Researcher: What is the starting design, and how does it sit?

The target is a bacterial EthD family reductase: MASLSVVYPRSPGATFDYDYYRTKHMPLVGQRWGDAGLTGGEALLGKFGPDGSQAPYFAIGIIHFDTSDSLRAALDGEHASEVIGDIRNFTDVQPIIQINERFVPEI

The binder is an antibody Fv, with each chain numbered sequentially: VH: QVQLVESGAEVKKPGSSVKVSCKASGGTGKLIRYSWVRQAPGRGLEWMGRFKPETGATNYAQNFPGRVTITADKSTSTVYMELRSLTSDDTAVYYCARSRPWQGFDVWGQGTMVTVSS VL: AIRMTQSPSTLSASVGDRVTITCRASQTFFNDLAWYQQKPGKAPKLLIYDAKSLQSGVPSRFSGSGSGTEFTLTISSLQPDDFATYYCQQEDDSGLITFGQGTRLEIK

The two are predicted to dock like this:
């Protein structure tokens, strides 16, 4: 089980369009990678730090795949440039993208 | 439709400042930015800096240290570029241009000729 | 700041020729590159964005290709209107913008 994490760090003067992200970008991910072993996804929208300070990230997107091979195939596939390129339509933040091994504890 | 209309030509003496305006009509969005690009006679294009209306953020080219200020007036949809400590090397056409992040300049002003002579 | 190098600096060609202009740029996250046409006394005109995408209203004889650090603008069959100066442009990952030095396309 593998997951792609996409982190959008907040920086001074940066923009993040939450409505586009929710209503356009995340649906696009499902439409383009749905047949590539995608098993789900989630987004953590930054509110604030535990002390009430400004959230250091606008958002954290997490996209789940059945295998690491499926995730790699999606990133190397025909839709990757469209999905990743769409980021420019909702933010001027350069994302931090990481491939992860997924661990789901029984609790 | 989007248009960018710049202020008229200027003649300046060395050591003075110039302030060029760019009035935008049409075109909105959270990610729209306005840049200033200059071109000396017979020379190439040189990006000077940019202003982002949504947040007020600016970003400046490194080859104009401390000499360029970009401001805006939201009530008139006008972006300004001020260049200080002019020399004859600053004689150029100054363009304003519009872009989205990591995308090309799709709309340009007509250009403002600034001549610096003694 | 990203250093960009266009080649050639000047290109002589005839109507009907196929021409290619190259741009070396830095590798960036979005792999973006834009191409502009400029005629004397006029503002630049955007031809190509995102390395390969044709701007609305630009003739299909113009095309862009490349990725990473090497990019090309191709004109498949030159027309008289195509004799102009061409510039590439990139925004780096820190948001700084650089233009290539230009390529002047002249009538042979």
């Amino acid at each position: 089980m593998a997951s792609l994490s996409v982190v959008y760090p907040r920086s001074p003067g940066a923009t993040f369009d939450y409505d586009y992200y929710r209503t356009k970008h995340m649906p696009l991910v499902g439409q383009r990678w749905g047949d590539a072993g995608l098993t789900g996804g989630e987004a953590l929208l930054g509110k604030f730090g535990p002390d009430g300070s400004q959230a250091p990230y606008f958002a954290i997107g997490i996209i789940h795949f059945d295998t690491s091979d499926s995730l790699r195939a999606a990133l190397d596939g025909e839709h990757a440039s469209e999905v990743i390129g769409d980021i420019r339509n909702f933010t001027d933040v350069q994302p931090i993208i990481q491939i992860n091994e997924r661990f789901v504890p029984e609790i | 439709q989007v248009q960018l209309v710049e202020s008229g030509a200027e003649v300046k003496k060395p050591g003075s400042s110039v302030k060029v305006s760019c009035k935008a009509s049409g075109g909105t969005g959270k990610l729209i930015r306005y840049s200033w690009v200059r071109q000396a006679p017979g020379r190439g294009l040189e990006w000077m800096g940019r202003f982002k209306p949504e947040t007020g953020a600016t970003n400046y080219a490194q080859n104009f240290p401390g000499r360029v200020t970009i401001t805006a007036d939201k009530s008139t949809s006008t972006v300004y570029m001020e260049l200080r400590s002019l020399t004859s090397d600053d004689t150029a056409v100054y363009y304003c241009a519009r872009s989205r992040p990591w995308q090309g300049f799709d709309v340009w002003g007509q250009g403002t000729m600034v001549t610096v002579s003694s | 700041a990203i250093r960009m190098t266009q080649s050639p600096s000047t290109l002589s060609a005839s109507v009907g020729d196929r021409v290619t202009i190259t741009c070396r740029a830095s590798q960036t996250f979005f792999n973006d590159l834009a191409w502009y046409q400029q005629k004397p006394g006029k503002a630049p005109k955007l031809l190509i964005y995102d390395a390969k995408s044709l701007q609305s209203g630009v003739p299909s004889r113009f095309s862009g290709s490349g990725s990473g650090t090497e990019f090309t603008l191709t004109i498949s069959s030159l027309q008289p209107d195509d004799f102009a100066t061409y510039y590439c442009q990139q925004e780096d990952d820190s948001g700084l913008i650089t233009f290539g030095q230009g390529t002047r396309l002249e009538i042979k």

Modeller: Every structure and binding outcome here is computed rather than measured. Antibody residues are labelled heavy or light; the rest are the target's.

Heavy L31 nestles against T15 and N89 through D92. Heavy K52 hydrogen-bonds to G13 and T15 and forms a salt bridge with D92, while heavy W102 lies against R88 and D92. Light F29 and light F30 cover a patch including I84, I87 and P95, and light D50 pairs with R88.

Researcher: What does light G95Y do? The glycine in CDR-L3 makes no lasting contact.

Modeller: It is predicted to boost binding. The tyrosine hydrogen-bonds to the Q94 backbone, probably bridging a gap that glycine cannot. This mutant becomes the parent sequence.

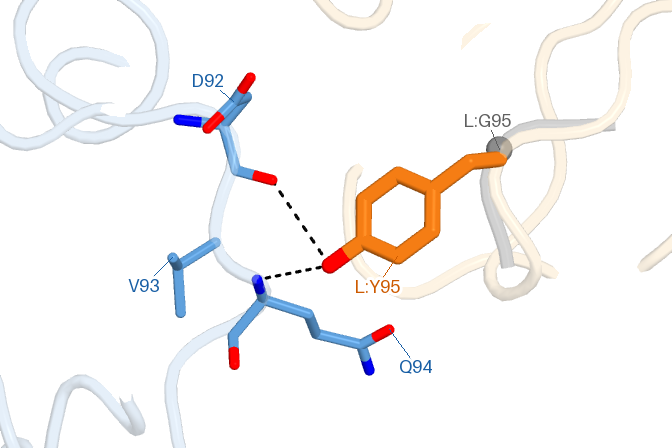
Light G95Y near target D92, V93 and Q94, with the old side chain gray, the new orange and target residues blue. The close-ups each come from a single predicted structure, whose polar contacts are dashed; some don't hold up in repeat predictions, and the text doesn't count them.

Researcher: What about heavy L31N, heavy W102K and light D93N? The leucine touches T15 and N89 through D92, the tryptophan R88 and D92, and the aspartate Q94.

Modeller: Together they are predicted to diminish binding sharply, leaving no reliable placement. Losing two hydrophobic side chains may be the cause, but the swaps cannot be separated.

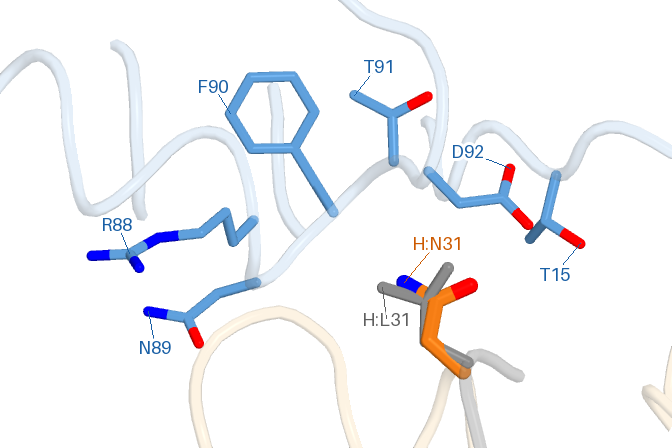
Heavy L31N overlaid on the parent's pose, with target T15 and R88 through D92.

Researcher: And heavy L31F, heavy Q103M and light F30D? Besides that leucine, these replace a glutamine grazing R88 and N89 and a ring against I87 and R88.

Modeller: Predicted binding diminishes steeply, and the arrangement becomes uncertain. Aspartate may suit the isoleucine poorly, or the new ring may crowd the leucine's site.

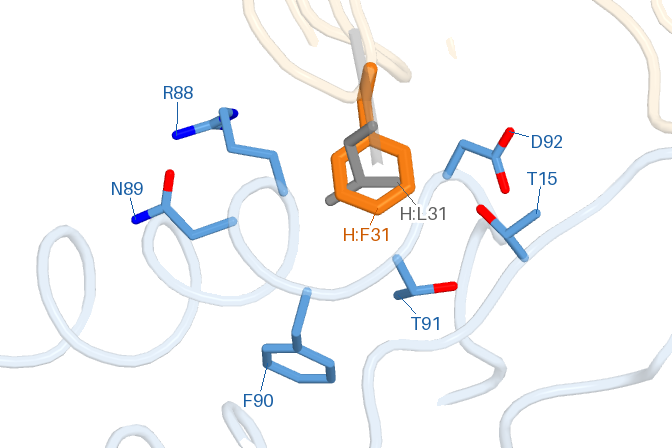
Heavy L31F with target T15 and R88 through D92.

Researcher: How does light D50E fare, at the CDR-L2 salt bridge with R88?

Modeller: Binding is predicted to stay about level. Glutamate keeps the bridge and rests against R88. Light D32 gains a bridge there, while heavy W102 loses its backbone hydrogen bond. Either acid seems adequate, and the parent sequence stands.

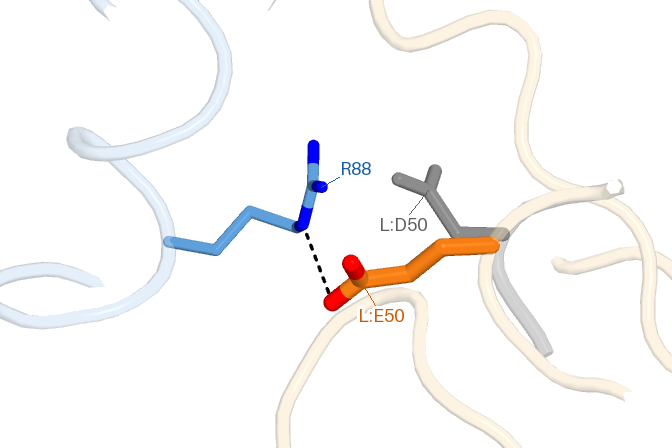
Light D50E with target R88.

Researcher: Take heavy L31Y with heavy P101R. The leucine sits between T15 and D92, and the CDR-H3 proline touches D92.

Modeller: The pair is predicted to diminish binding greatly, with no dependable docking. Tyrosine may be too bulky, or proline may be needed to shape its loop.

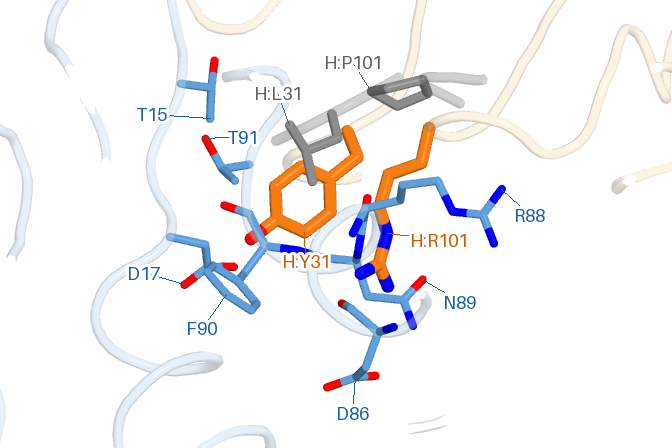
Heavy L31Y and heavy P101R overlaid on the parent's pose, with target T15, D17, D86 and R88 through T91.

Researcher: What of heavy L31D, heavy K52A and light F30D? The lysine engages G13, T15 and D92, the leucine also meets D92, and the ring touches I87 and R88.

Modeller: Binding is predicted to diminish severely, and no trustworthy complex emerges. Alanine cannot supply the lysine's bonds, and an acid beside D92 may be repelled, though no swap is isolated.

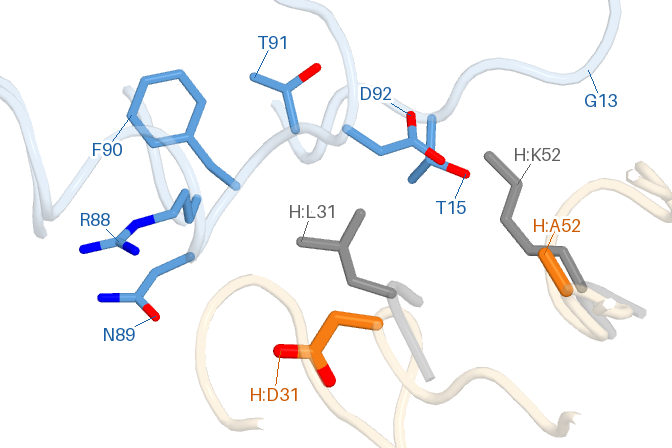
Heavy L31D and heavy K52A overlaid on the parent's pose, with target G13, T15 and R88 through D92.

Researcher: Consider heavy Q103E, light D32S and light D93K. The first two old residues brush R88, and the third lies against Q94.

Modeller: This combination is predicted to boost binding and becomes the parent sequence. Heavy E103 forms a salt bridge with R88, light S32 has no steady contact, and light K93 only skims Q94. Heavy E54 and heavy R100 gain hydrogen bonds to T15 and N89 respectively. Some contacts go, including light F29 against I84. The new bridge is a plausible contributor, but the credit belongs to the set.

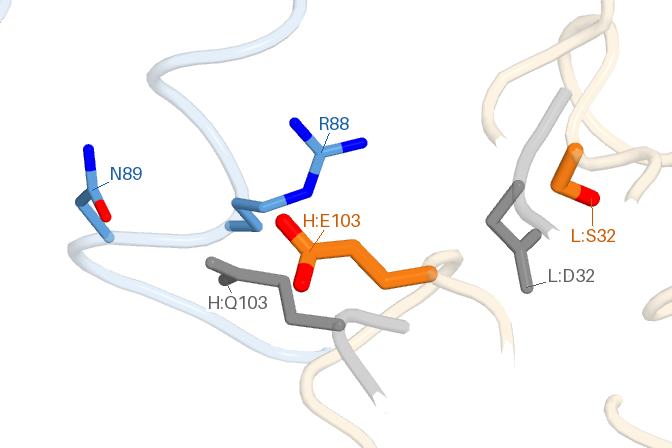
Heavy Q103E and light D32S with target R88 and N89.

Researcher: What happens with heavy T28S, where the CDR-H1 threonine has no regular target contact?

Modeller: Predicted binding is essentially unchanged, so the swap is not kept. Serine also stays clear of the target, which probably explains it, although the light-chain phenylalanines shuffle their contacts.

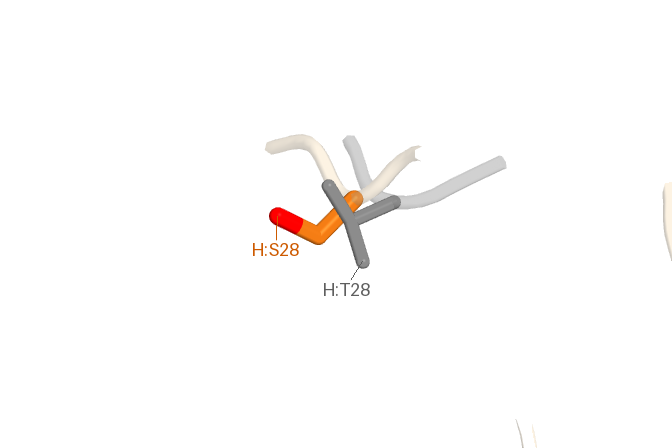
Heavy T28S, with no target residue close enough to draw.

Researcher: And light F30V? In the current parent sequence, that CDR-L1 ring rests on I84.

Modeller: This swap alone is predicted to diminish binding drastically, leaving the antibody's position unresolved. Valine is hydrophobic too, so the ring's reach or flat surface probably matters.

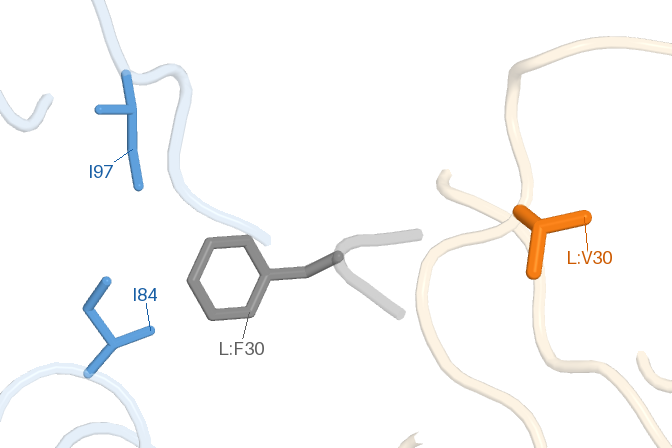
Light F30V overlaid on the parent's pose, with target I84 and I97.

Researcher: How about heavy L31Y with heavy K52H? Both old residues meet T15 and D92.

Modeller: They are predicted to diminish binding by a wide margin, without a credible pose. Histidine is shorter than lysine and mostly neutral, so it may lose the D92 bridge. The tyrosine could also be responsible.

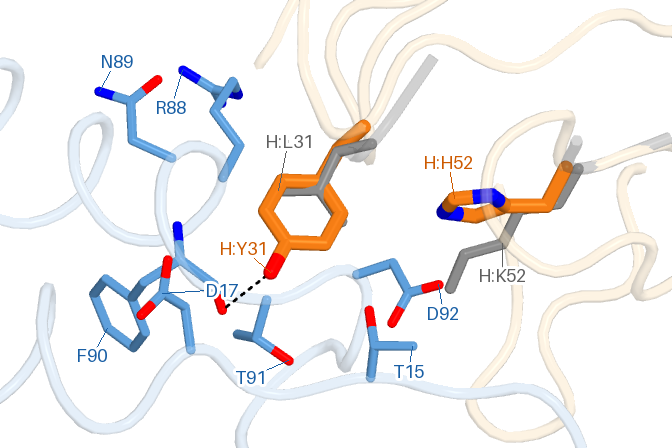
Heavy L31Y and heavy K52H with target T15, D17 and R88 through D92.

Researcher: Suppose heavy L31Y comes with heavy R100W. The arginine hydrogen-bonds to N89 and the R88 backbone, beside the stretch the leucine covers.

Modeller: Again predicted binding diminishes sharply, and the docking is unsettled. Two large rings may crowd this surface. Tyrosine recurs in such losses, but always with another swap.

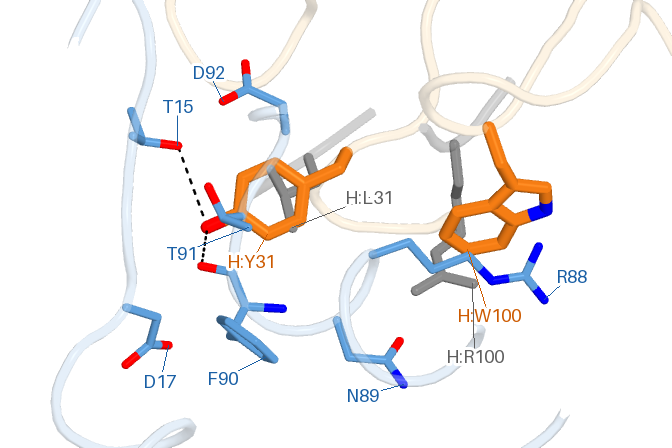
Heavy L31Y and heavy R100W with target T15, D17 and R88 through D92.

Researcher: What do light F29N and light F30K do? The first ring touches Q94 and P95, the second I84.

Modeller: The mutant is predicted to diminish binding greatly. Neither new residue holds onto the target. The heavy chain's contacts shift too: heavy L31 leaves T15 and D92, while heavy R33 pairs with D92. Polar side chains apparently cannot replace this aromatic packing.

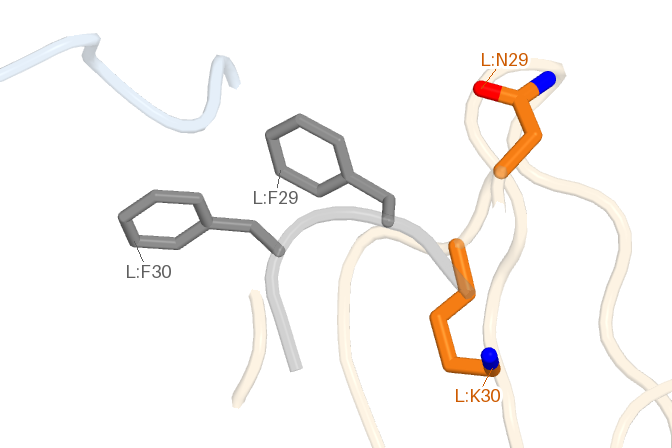
Light F29N and light F30K, with the parent overlaid on the mutant's pose and no target residue close enough to draw.

Researcher: And heavy K30S, light F30S and light E91D? The lysine now pairs with D17, the ring meets I84, and the glutamate grazes Q94.

Modeller: Binding is predicted to diminish steeply, with no convincing placement. Given the valine result, losing the ring might suffice, though the lysine's charge disappears too.

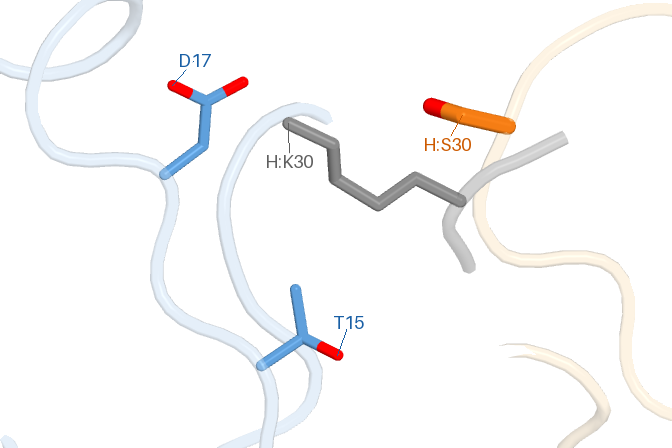
Heavy K30S overlaid on the parent's pose, with target T15 and D17.

Researcher: What about light K93F? That CDR-L3 lysine has only glancing contact with Q94.

Modeller: It is predicted to diminish binding severely, and the pose becomes unreliable. So faint a contact does not explain this. Since aspartate and lysine both fit here, the position may prefer a charged, solvent-facing residue.

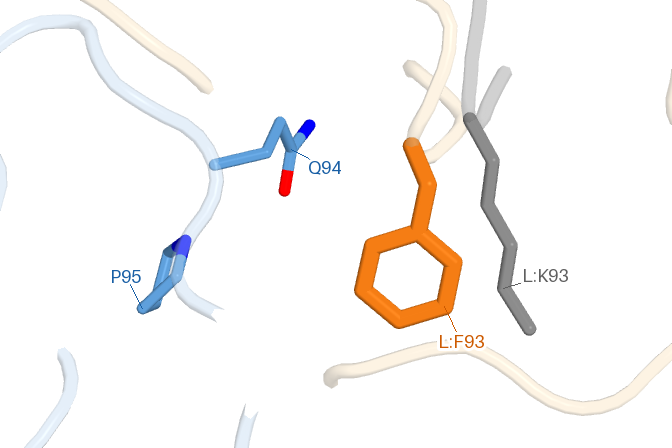
Light K93F with target Q94 and P95.

Researcher: Take heavy W102F and heavy E103Q. The tryptophan spans I87, R88 and D92 through Q94, and the glutamate pairs with R88.

Modeller: These swaps are predicted to diminish binding, plainly but less drastically. Phenylalanine keeps D92 through Q94 but loses I87 and R88. Glutamine touches R88 without a salt bridge, and heavy P101 loses its backbone bond there. A looser grip on R88 is the likely reason.

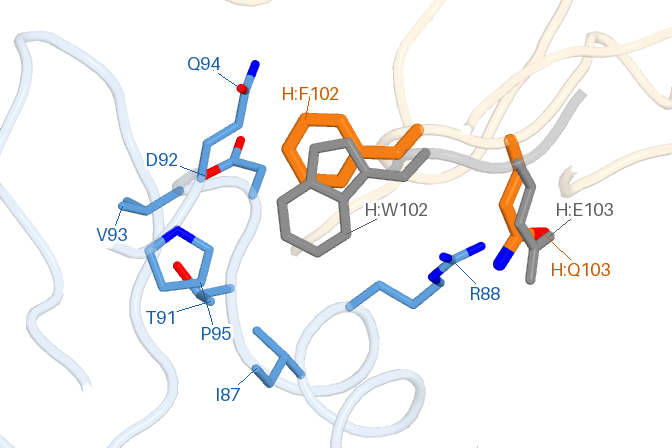
Heavy W102F and heavy E103Q with target I87, R88 and T91 through P95.

Researcher: How do heavy R33S and heavy D106E fare? Neither old residue, in CDR-H1 and CDR-H3 respectively, steadily touches the target.

Modeller: The pair is predicted to boost binding and is carried forward. Neither replacement makes lasting contact, though light F30 gains I87. The contacts offer little explanation; the loops may settle differently.

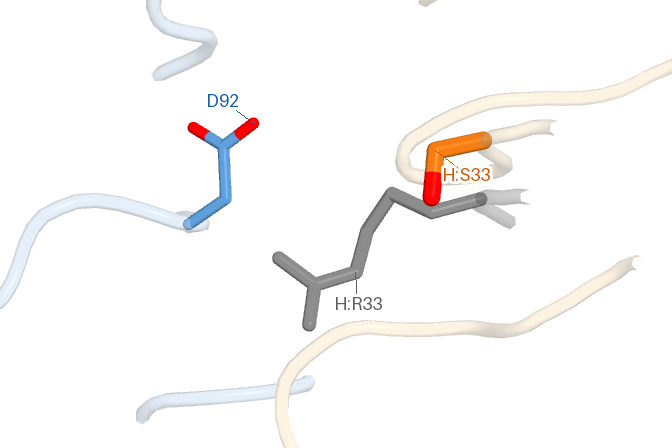
Heavy R33S with target D92.

Researcher: Which design comes out best overall?

Modeller: That mutant, carrying heavy R33S, heavy Q103E, heavy D106E, light D32S, light D93K and light G95Y. It is predicted to bind far better than the start, with a confidently modelled interface.

Its sequence is: VH: QVQLVESGAEVKKPGSSVKVSCKASGGTGKLISYSWVRQAPGRGLEWMGRFKPETGATNYAQNFPGRVTITADKSTSTVYMELRSLTSDDTAVYYCARSRPWEGFEVWGQGTMVTVSS VL: AIRMTQSPSTLSASVGDRVTITCRASQTFFNSLAWYQQKPGKAPKLLIYDAKSLQSGVPSRFSGSGSGTEFTLTISSLQPDDFATYYCQQEDKSYLITFGQGTRLEIK

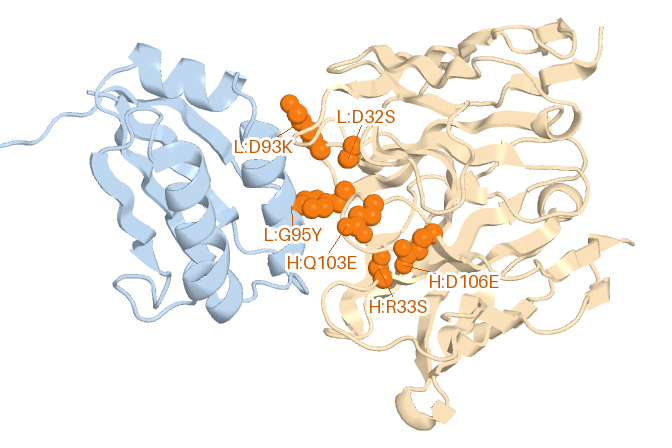
The final complex, target pale blue and binder pale orange, with side chains that differ from the start as orange spheres.

Researcher: So what does this target want from a binder?

Modeller: The predictions favor acids around R88, at light 50 and heavy 103, and lysines at heavy 52 and heavy 30 facing D92 and D17. They favor phenylalanine at light 30 against I84 and I87, and tyrosine at light 95 reaching the Q94 backbone. These two have support from single swaps.

Leucine at heavy 31, proline at heavy 101, tryptophan at heavy 102 and phenylalanine at light 29 supply further packing, and arginine at heavy 100 bonds to N89. All look worth keeping, though they change only in combinations. The predictions argue against shrinking the light 30 ring, putting phenylalanine at light 93, or trading the hydrophobic contacts for polar side chains.